Sequence changes in a nanobody against the lipoprotein LpqN

The target is LpqN, a lipoprotein from Streptomycetaceae; the sequence used here may be a single domain of it. The binder is a nanobody, a single antibody domain that meets its target mainly through three loops, CDR1, CDR2 and CDR3. Both chains are numbered sequentially from their first residue, so binder positions do not follow an antibody numbering scheme.

Target sequence, LpqN: MNPKAAKPQCQPFADLEDLSGAAAPKAVTHLALESKETPGTIHSVSLALLPGDNAAKALEAARKALPSCGDFAETTDDPAPEESSTVEYALTGGAGYDLGDDALSLAFGTDGLYSIVVTVVRVGPVLVRGMSVNVFGPPPAAIPEAVMKAQVDKVAAITRPAH

Starting nanobody sequence: EVQLQASGGGFVQPGGSLRLSCAASGYTSGFRFDGWFRQAPGKEREFVSAISLDGGGDTYYADSVKGRFTISRDNSKNTVYLQMNSLRAEDTATYYCAPREIAFRGSRLIIRFYWGQGTQVTVSS

Folding the sequences together gives this model.
């Protein structure tokens, strides 16, 4: 099930929140607990191989949509519909890390419920998404650039021709 | 479905103690944190304490309660406790337990959070 944005032009951000919804056939999630200074923060890394040039299209669409999506609502089709069937986000974005072929950074805020910081790097047809979430409300720090670089380097070694 | 039952509130003199508890039922294996928030009349809800269910049960406290409050958990009962000592008038509030269920479905992060019924704590001479 994909999250669905209330405004269709903001769908690129819902697609980056759930990479399987962007027609990604594979995703890998890594989970690590964060420092004692920020209770409730979890980090993860996901990898998505997208068909054709859909990875490039996903980042381009998000960047183009960002000025008109400073807030948006999204709905998920969840077996427990009383729980988070619709969420309203305050969304900001920026350039991301200087890694890979393209990059984007996004911050999703809610009214004191939780906060998500996503940093995405594209390496060819692959999106590498680092996610930090704080489940008690305060915005977390982004996943460290060194962690993203290590993942990007591994993906580049696999996806680029050895010439 | 997760159901939460908070108890242990009451009326107490300054310097006194209370122990709050919150039992959860309908529990899934996705819980990663339990926590307490409080809200005084006319004020915003504020974080009090949390305990991690991972990494050895690390505990966290707001500066205003450090050294006076202790969070703990009995995993066999799915119950979190807040021992409140050296209570002050400023601790008067409705206290809410706030567990967080966290899971991943593929690349999608799923967060479920619940607010239990609040339990009133009143500290007055």
């Amino acid at each position: 099930m994909n999250p669905k944005a209330a405004k269709p032009q903001c769908q690129p951000f819902a697609d980056l929140e759930d990479l399987s919804g962007a027609a990604a056939p594979k995703a890998v999630t890594h989970l690590a607990l964060e420092s004692k200074e920020t209770p409730g923060t979890i980090h993860s890394v996901s990898l998505a191989l997208l068909p054709g040039d859909n990875a490039a299209k996903a980042l381009e669409a998000a960047r183009k949509a960002l000025p008109s999506c400073g807030d948006f609502a999204e709905t998920t089709d969840d077996p427990a519909p009383e729980e988070s069937s619709t969420v309203e986000y305050a969304l900001t974005g920026g350039a991301g890390y200087d890694l890979g072929d393209d990059a984007l950074s996004l911050a999703f805020g809610t009214d004191g419920l939780y906060s998500i910081v996503v940093t995405v790097v594209r390496v060819g047809p692959v999106l590498v998404r680092g996610m930090s979430v704080n489940v008690f409300g305060p915005p977390p720090a982004a996943i460290p650039e060194a962690v993203m670089k290590a993942q990007v380097d591994k993906v580049a070694a696999i996806t680029r021709p050895a010439h | 479905e997760v159901q939460l039952q908070a108890s242990g509130g009451g009326f107490v003199q300054p310097g006194g103690s209370l122990r709050l508890s919150c039992a959860a039922s309908g529990y899934t294996s996705g819980f990663r944190f339990d926590g307490w928030f409080r809200q005084a009349p006319g004020k915003e809800r504020e974080f009090v304490s949390a305990i991690s269910l991972d990494g050895g049960g690390d505990t966290y406290y707001a500066d205003s309660v450090k050294g006076r409050f202790t969070i703990s958990r009995d995993n066999s009962k799915n119950t979190v406790y807040l021992q409140m000592n050296s209570l002050r008038a400023e601790d008067t509030a409705t206290y809410y337990c706030a567990p967080r269920e966290i899971a991943f479905r593929g690349s999608r992060l799923i967060i479920r959070f619940y607010w239990g019924q609040g339990t009133q704590v009143t500290v007055s001479s």

The site on the target combines two kinds of surface. One is largely nonpolar and includes Ile42, Val133, Val135 and Phe136. The other is acidic, with Glu17 and Asp18 in a helix and Asp78, Glu82 and Glu83 in loops. In the starting design, the binder's Phe33 in CDR1 and Arg100, Ile102 and Ile111 in CDR3 lie on or near the nonpolar strip, while the binder's Ser107, Arg108 and Arg112, also in CDR3, reach polar or acidic residues. Every structure described here is a model, and every effect on binding is a computed estimate, not a measurement. Each design modifies the incumbent, the best design so far, and its replacements are kept only if it is predicted to bind better.

The first design combines F33Y in CDR1 with S107N in CDR3. Phe33 lies against the target's Gly40, Ile42, Val135 and Phe136. The side chain of Ser107 hydrogen-bonds to Asp18 and to the backbone of Leu19 and Ser20, and its own backbone bonds to Arg129. Scored against the incumbent, the F33Y, S107N variant is predicted to bind worse, and the starting design stays. Tyr33 gains a hydrogen bond to Glu34 but loses Ile42, while Asn107 keeps only nonpolar contact, with Leu19 and Val28. The lost hydrogen bonds at position 107 probably outweigh the one gained at position 33.

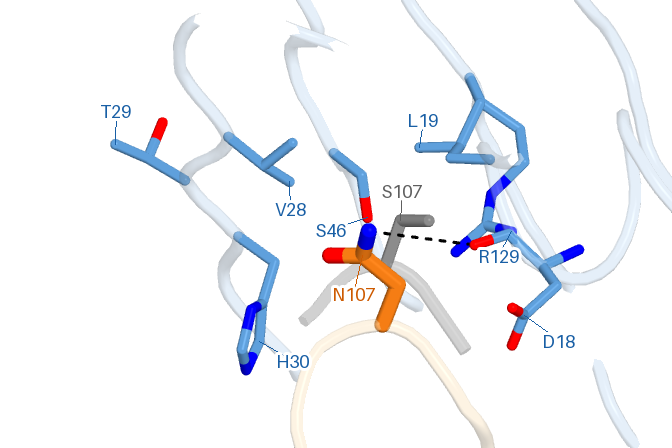
Close-up of S107N, with the old side chain in gray, the new one in orange and the target's Asp18, Leu19, Val28, Thr29, His30, Ser46 and Arg129 in blue. The close-ups each come from a single predicted structure, whose polar contacts are dashed; the text goes by what most predictions agree on, which may be fewer bonds.

The next design pairs G35Y in CDR1 with R112H in CDR3. Gly35 makes only marginal contact with the target's Phe136, whereas Arg112 forms a salt bridge with Asp78. The expected effect of G35Y, R112H on affinity is detrimental, and the incumbent is unchanged. Tyr35 does settle against Val135 and Phe136 and hydrogen-bonds to the backbone of Val135, but the binder's Phe37 and Arg100 lose their contact with Phe136. His112 only grazes Glu83. Loss of the charge pair with Asp78 is a likely contributor.

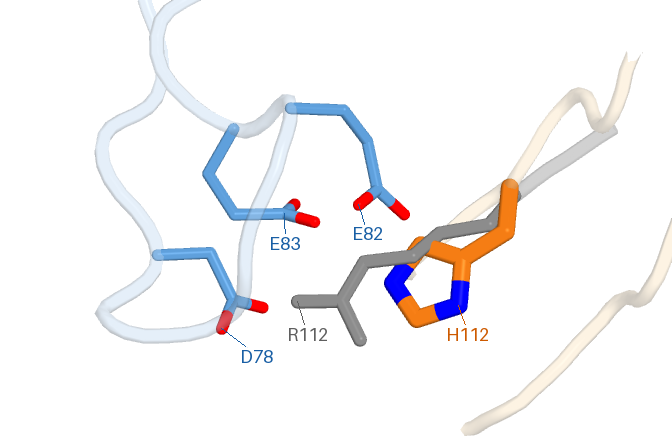
Close-up of R112H with the target's Asp78, Glu82 and Glu83.

R112H also appears alongside S52E in CDR2. Ser52 has no steady contact with the target, and Arg112 holds its salt bridge with Asp78. The affinity of the S52E, R112H variant probably sinks below that of the incumbent, which is retained. Glu52 finds no steady partner either, and His112 rests on Ala80 instead of pairing with Asp78. The binder also sits differently, with Phe33 leaving Gly40 and Arg100 leaving Phe136. The missing salt bridge is again a plausible cause, though the shift may matter as well.

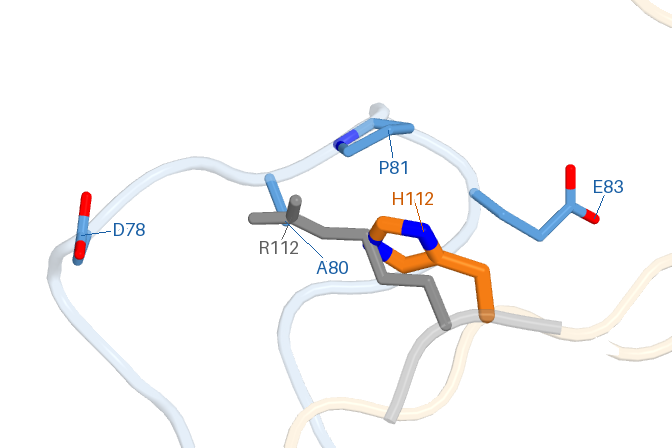
Close-up of R112H with the target's Asp78, Ala80, Pro81 and Glu83.

Two CDR3 replacements follow, F104P and R108K. Phe104 covers the target's Ser44, and Arg108 contacts Asp18 and Thr76, with a hydrogen bond to Thr76. For F104P, R108K, predicted binding deteriorates, and the starting design remains the incumbent. Lys108 forms salt bridges with Glu17 and Glu74, so positive charge is not what is missing. Pro104, however, has no steady contact, and the loss of a large aromatic side chain may cost more than the new charge pairs return.

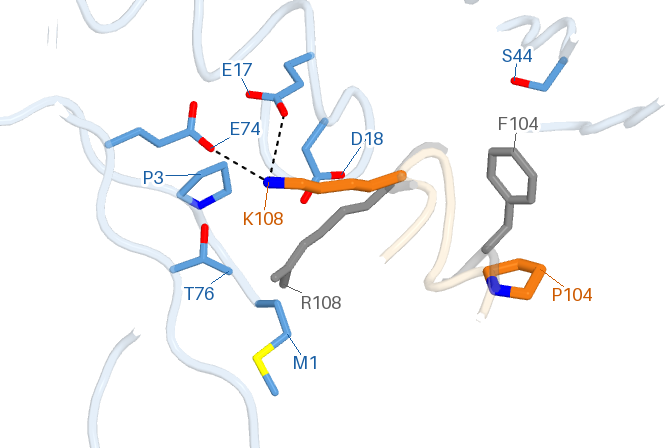
Close-up of R108K and F104P with the target's Met1, Pro3, Glu17, Asp18, Ser44, Glu74 and Thr76.

The pair R100K, L109P also lies in CDR3. Arg100 hydrogen-bonds to the backbone of Val135 and lies against Val135 and Phe136; Leu109 touches Met131 and Val133. Scored against the incumbent, the R100K, L109P variant is predicted to bind about equally well, so it is not carried forward. Lys100 hydrogen-bonds to the backbone of Leu113 and Val135 but leaves Phe136, and Pro109 keeps only Met131. Elsewhere, Arg108 exchanges its hydrogen bond to Thr76 for a salt bridge with Asp18. Gains and losses appear roughly balanced.

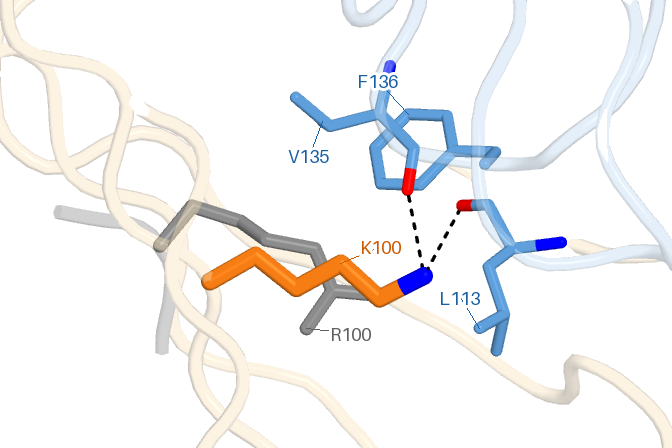
Close-up of R100K with the target's Leu113, Val135 and Phe136.

In the next design, S107N is joined by F113Q. Ser107 has the hydrogen bonds already described around Asp18, Leu19, Ser20 and Arg129, and Phe113 lies on the target's Leu113 and Tyr114. The expected effect of S107N, F113Q on affinity is strongly detrimental, and the incumbent stands. Asn107 hydrogen-bonds to the backbone of Asp18 and Leu19, but Gln113 has only a backbone-to-backbone hydrogen bond with Glu82, and the whole binder moves. Replacing an aromatic ring with a polar chain beside Leu113 and Tyr114 is a likely part of the loss.

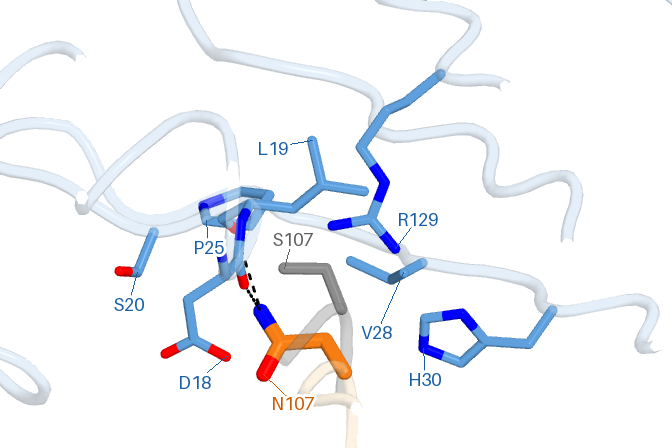
Close-up of S107N with the target's Asp18, Leu19, Ser20, Pro25, Val28, His30 and Arg129.

I102D and R105T come next. Ile102 sits on the target's Ile42 and Val135, while Arg105 makes slight contact with Pro79. The affinity of the I102D, R105T variant probably sinks far below that of the incumbent, which is kept. The model does not place this variant reliably, so no new contacts can be described. A negative charge where isoleucine met two nonpolar residues is a plausible reason.

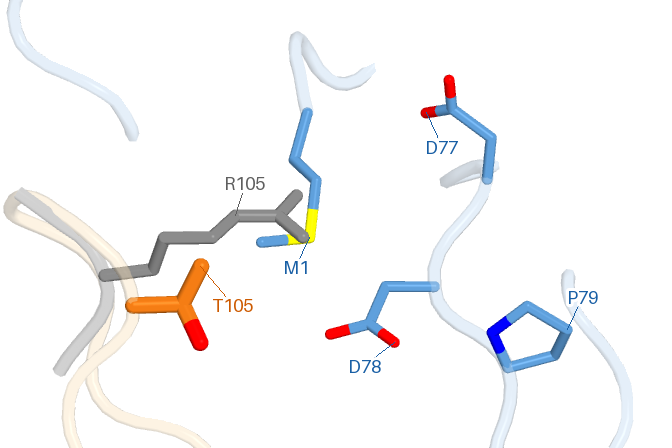
Close-up of R105T with the target's Met1, Asp77, Asp78 and Pro79.

R100I and F113Y are then made together. Arg100 has its backbone hydrogen bond to Val135 and its contacts with Val135 and Phe136, and Phe113 meets Leu113 and Tyr114. For R100I, F113Y, predicted binding improves, and this design becomes the incumbent. Ile100 keeps both nonpolar contacts without the hydrogen bond, while Tyr113 touches Tyr114 and Val135 and hydrogen-bonds to the backbone of Val135. The binder shifts, and its Arg32 gains a salt bridge with Glu34. A nonpolar residue at 100 and a ring with a polar group at 113 both seem to suit this surface, but their shares cannot be separated.

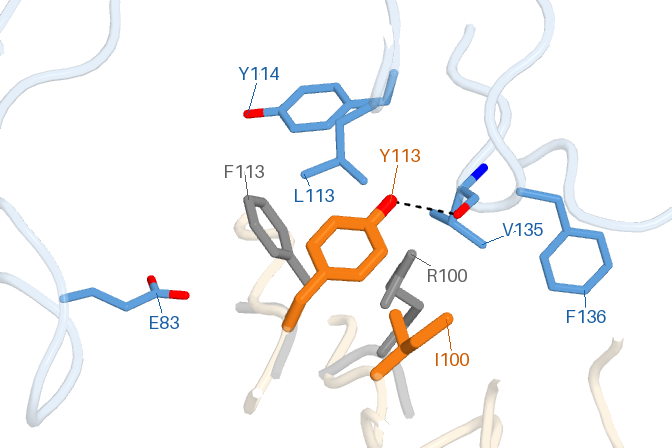
Close-up of F113Y and R100I with the target's Glu83, Leu113, Tyr114, Val135 and Phe136.

On this new background, the next design carries S107L and R108N. Ser107 now hydrogen-bonds to the backbone of Asp18, touches Leu19 and keeps its backbone bond to Arg129; Arg108 lies on Asp18 and Thr76. Scored against the incumbent, the S107L, R108N variant is predicted to bind worse and is dropped. Leu107 contacts Leu19 and Val28 and retains the backbone bond, but its side chain cannot hydrogen-bond. Asn108 keeps only Asp18. The loss of polar and charged groups beside an acidic helix probably contributes.

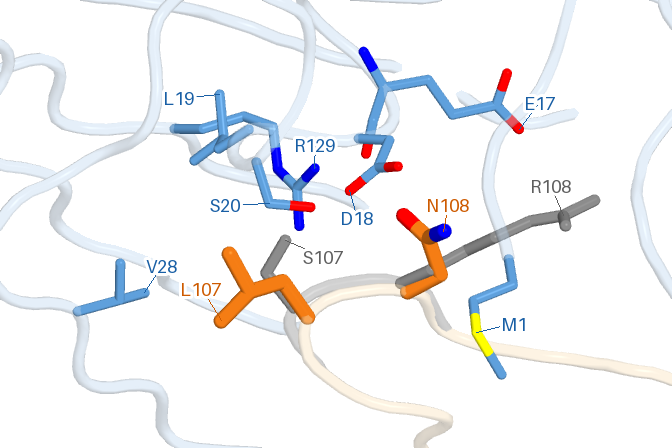
Close-up of S107L and R108N with the target's Met1, Glu17, Asp18, Leu19, Ser20, Val28 and Arg129.

Three replacements are then combined: F33Y, F104L and Y113P. Phe33 lies on Val135 and Phe136, Phe104 on His30, Ala32 and Ser44, and Tyr113 on Tyr114 and Val135, with its hydrogen bond to the backbone of Val135. The expected effect of F33Y, F104L, Y113P on affinity is detrimental, and the incumbent stays. Tyr33 preserves its predecessor's contacts, but Leu104 reaches only His30, and Pro113 only Tyr114. Losing two aromatic side chains from CDR3 is the likelier cause.

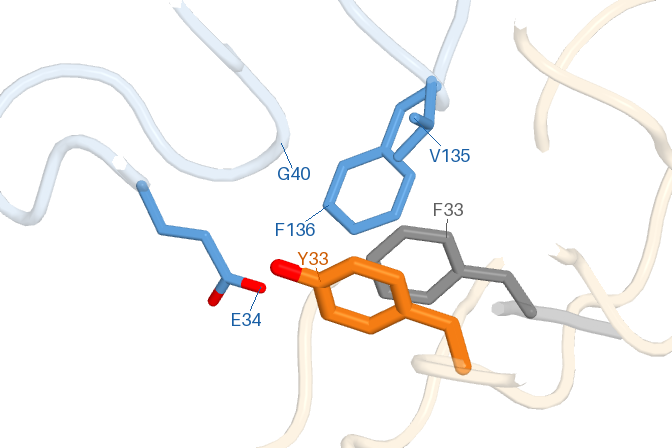
Close-up of F33Y with the target's Glu34, Gly40, Val135 and Phe136.

F33Y and S107N return together, now with I110V. Phe33 touches Val135 and Phe136; Ser107 has its bonds to the backbone of Asp18 and to Arg129; Ile110 has no steady contact. The affinity of the F33Y, S107N, I110V variant probably rises above that of the incumbent, and it takes that place. Tyr33 keeps the same contacts, and Val110 still has none. Asn107 hydrogen-bonds to His30 and to the backbone of Leu19, while its own backbone still bonds to Arg129. These polar contacts may explain the gain. The contacts do not show whether the changed background or I110V lets this pair succeed here after failing in the starting design.

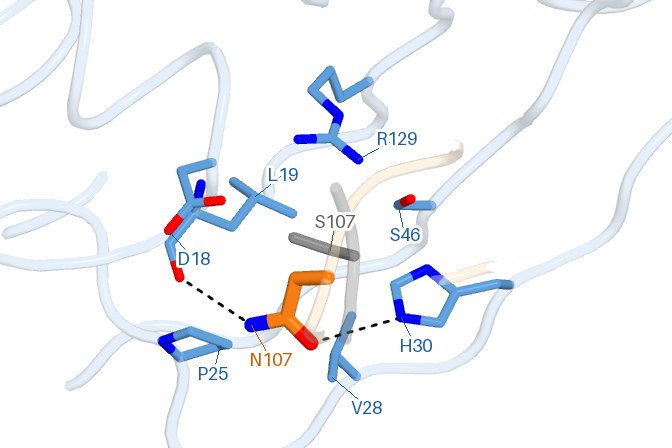
Close-up of S107N with the target's Asp18, Leu19, Pro25, Val28, His30, Ser46 and Arg129.

The next design carries Y33N and R112I. Tyr33 lies on Val135 and Phe136. Arg112 forms a salt bridge with Asp78, hydrogen-bonds to its backbone and touches Ala80. For Y33N, R112I, predicted binding deteriorates sharply, and the incumbent is retained. Asn33 keeps only Phe136, Ile112 moves to Glu82, and the binder shifts. An aromatic ring is lost from a nonpolar patch and a positive charge from an acidic one; either could account for the result.

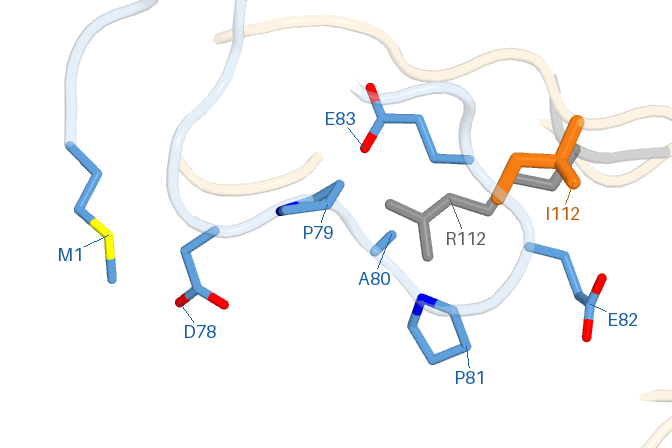
Close-up of R112I with the target's Met1, Asp78, Pro79, Ala80, Pro81, Glu82 and Glu83.

N107I and R108K change neighbouring positions. Asn107 has the hydrogen bonds to His30, Leu19 and Arg129, and Arg108 pairs with Glu17 while touching Met1, Asp18 and Met131. Scored against the incumbent, the N107I, R108K variant is predicted to bind worse, and nothing is carried forward. Ile107 has only nonpolar contacts, with Leu19, Val28 and His30. Lys108 pairs with Asp18 instead of Glu17 and otherwise touches only Met1. Since the charge at 108 survives, the lost hydrogen bonds at 107 are a reasonable suspect.

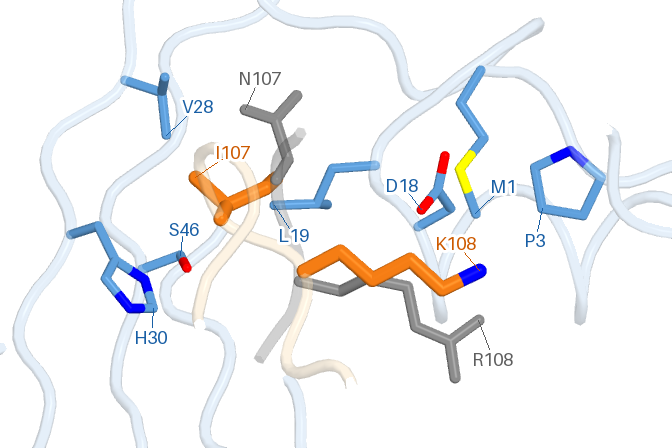
Close-up of N107I and R108K with the target's Met1, Pro3, Asp18, Leu19, Val28, His30 and Ser46.

Y33R, R112A and Y113L are introduced together. Tyr33 lies on Val135 and Phe136, Arg112 is paired with Asp78, and Tyr113 contacts Leu113, Tyr114 and Val135, with a hydrogen bond to the backbone of Val135. The expected effect of Y33R, R112A, Y113L on affinity is strongly detrimental, and the incumbent stands. Arg33 forms a salt bridge with Glu34, but the binder's Arg32 loses its own bridge to that residue. Ala112 and Leu113 make only faint contact. One charge pair thus appears to replace another, while the anchors at 112 and 113 are lost.

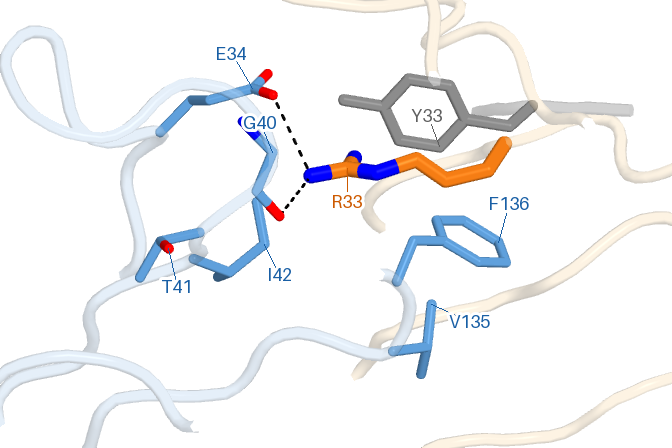
Close-up of Y33R with the target's Glu34, Gly40, Thr41, Ile42, Val135 and Phe136.

The next set is Y33H, I100F and I102L. Tyr33 lies on Val135 and Phe136, Ile100 on Val135, and Ile102 on Ile42 and Val135. The affinity of the Y33H, I100F, I102L variant probably sinks below that of the incumbent, which remains. His33 has only weak contact with Glu34 and Phe136, Phe100 still meets Val135, and Leu102 keeps Ile42 alone. The unaltered Arg112 also loses Asp78 and Ala80. Weaker nonpolar contact and the lost salt bridge both fit the result.

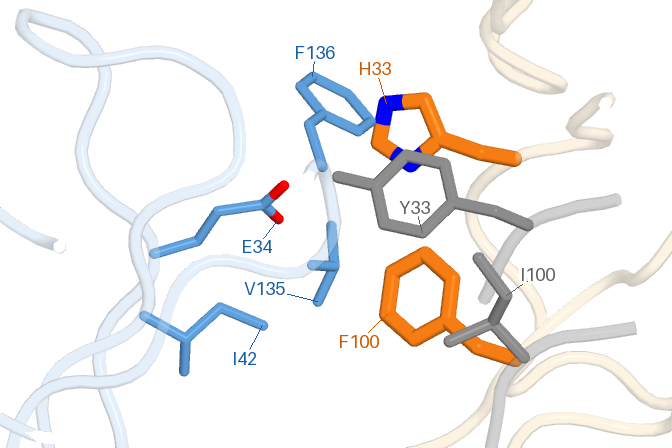
Close-up of Y33H and I100F with the target's Glu34, Ile42, Val135 and Phe136.

Y33H then appears with I100Y and R108L. Tyr33 and Ile100 have the contacts just given, and Arg108 pairs with Glu17 and touches Met1, Asp18 and Met131. For Y33H, I100Y, R108L, predicted binding deteriorates, and the incumbent is unchanged. His33 keeps Phe136, Tyr100 keeps Val135, and Leu108 retains only Glu17, without a charge to pair with it. Arg112 again loses Asp78. The loss of two salt bridges is the simplest explanation.

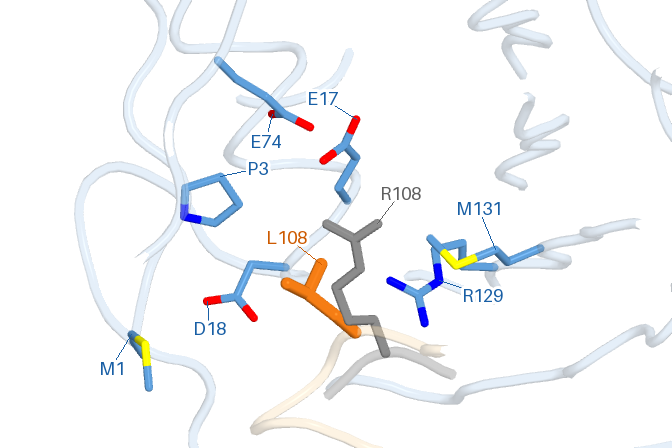
Close-up of R108L with the target's Met1, Pro3, Glu17, Asp18, Glu74, Arg129 and Met131.

G56S in CDR2 and I111P in CDR3 form the next design. Gly56 has no steady contact, and Ile111 lies on Val133 and Val135. Scored against the incumbent, the G56S, I111P variant is predicted to bind better, and it becomes the incumbent. Ser56 still has no steady contact, and Pro111 covers the same two valines. The contacts therefore do not explain the gain; they show only that proline preserves the nonpolar contact at 111.

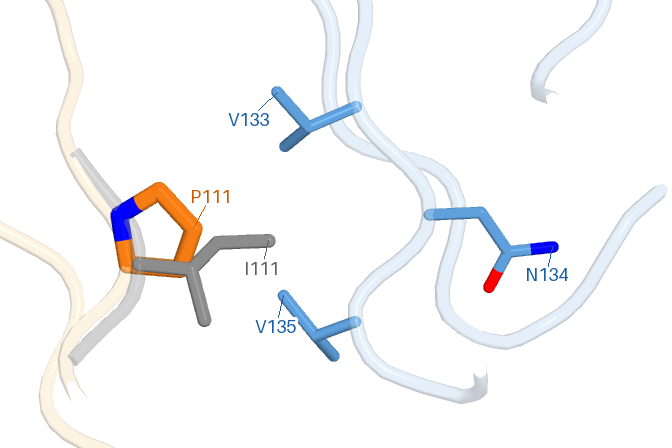
Close-up of I111P with the target's Val133, Asn134 and Val135.

The remaining design carries F104R and R112L. Phe104 lies on His30, Ala32 and Ser44, and Arg112 has its salt bridge and backbone hydrogen bond to Asp78, with contact to Ala80. The expected effect of F104R, R112L on affinity is detrimental, and the incumbent stays. Arg104 hydrogen-bonds to Ser44 and touches His30 but lies close to the target's Arg129, a like charge. Leu112 keeps only Ala80, and Arg108 loses its bridge to Glu17. Repulsion at 104 and lost charge pairing at 112 are both plausible causes.

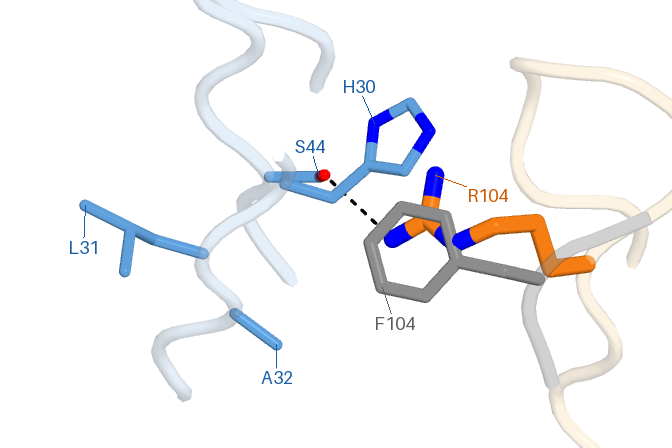
Close-up of F104R with the target's His30, Leu31, Ala32 and Ser44.

The best design overall is therefore the one that adds G56S and I111P to the earlier F33Y, R100I, S107N, I110V and F113Y. Its predicted binding is far better than that of the starting design, and its modelled interface is confident.

Final nanobody sequence: EVQLQASGGGFVQPGGSLRLSCAASGYTSGFRYDGWFRQAPGKEREFVSAISLDGSGDTYYADSVKGRFTISRDNSKNTVYLQMNSLRAEDTATYYCAPIEIAFRGNRLVPRYYWGQGTQVTVSS

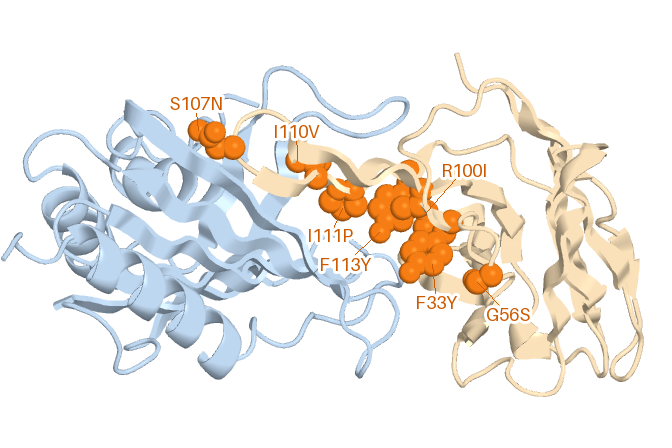
The whole final complex, with the target in pale blue, the binder in pale orange and the side chains that differ from the starting design as orange spheres.

Taken together, the predictions favor a binder that matches this target's two surfaces with different chemistry. Against the nonpolar strip, they favor an aromatic residue at 33, isoleucine at 100 and 102, and a nonpolar residue at 111, where proline serves. Phenylalanine and tyrosine at 33 are not clearly distinguished, but asparagine, arginine and histidine appear only in losing designs. At 100, lysine occurs in a design that holds level, while phenylalanine and tyrosine occur in losing ones despite keeping Val135. Aspartate at 102 is best avoided.

Phenylalanine at 104 and tyrosine at 113 also look valuable: every replacement of Phe104 accompanies a loss, as do glutamine, proline and leucine at 113. Against the acidic surface, arginine at 112 is the most consistent preference, since histidine, isoleucine, alanine and leucine all fare worse there. Arginine is likewise favored at 108, where even lysine, which keeps the charge, appears only in losing designs. Position 107 favors a small polar residue over leucine or isoleucine, although asparagine helps only in one of its three combinations. These lessons remain provisional, because every design changes at least two residues and no single replacement is tested alone.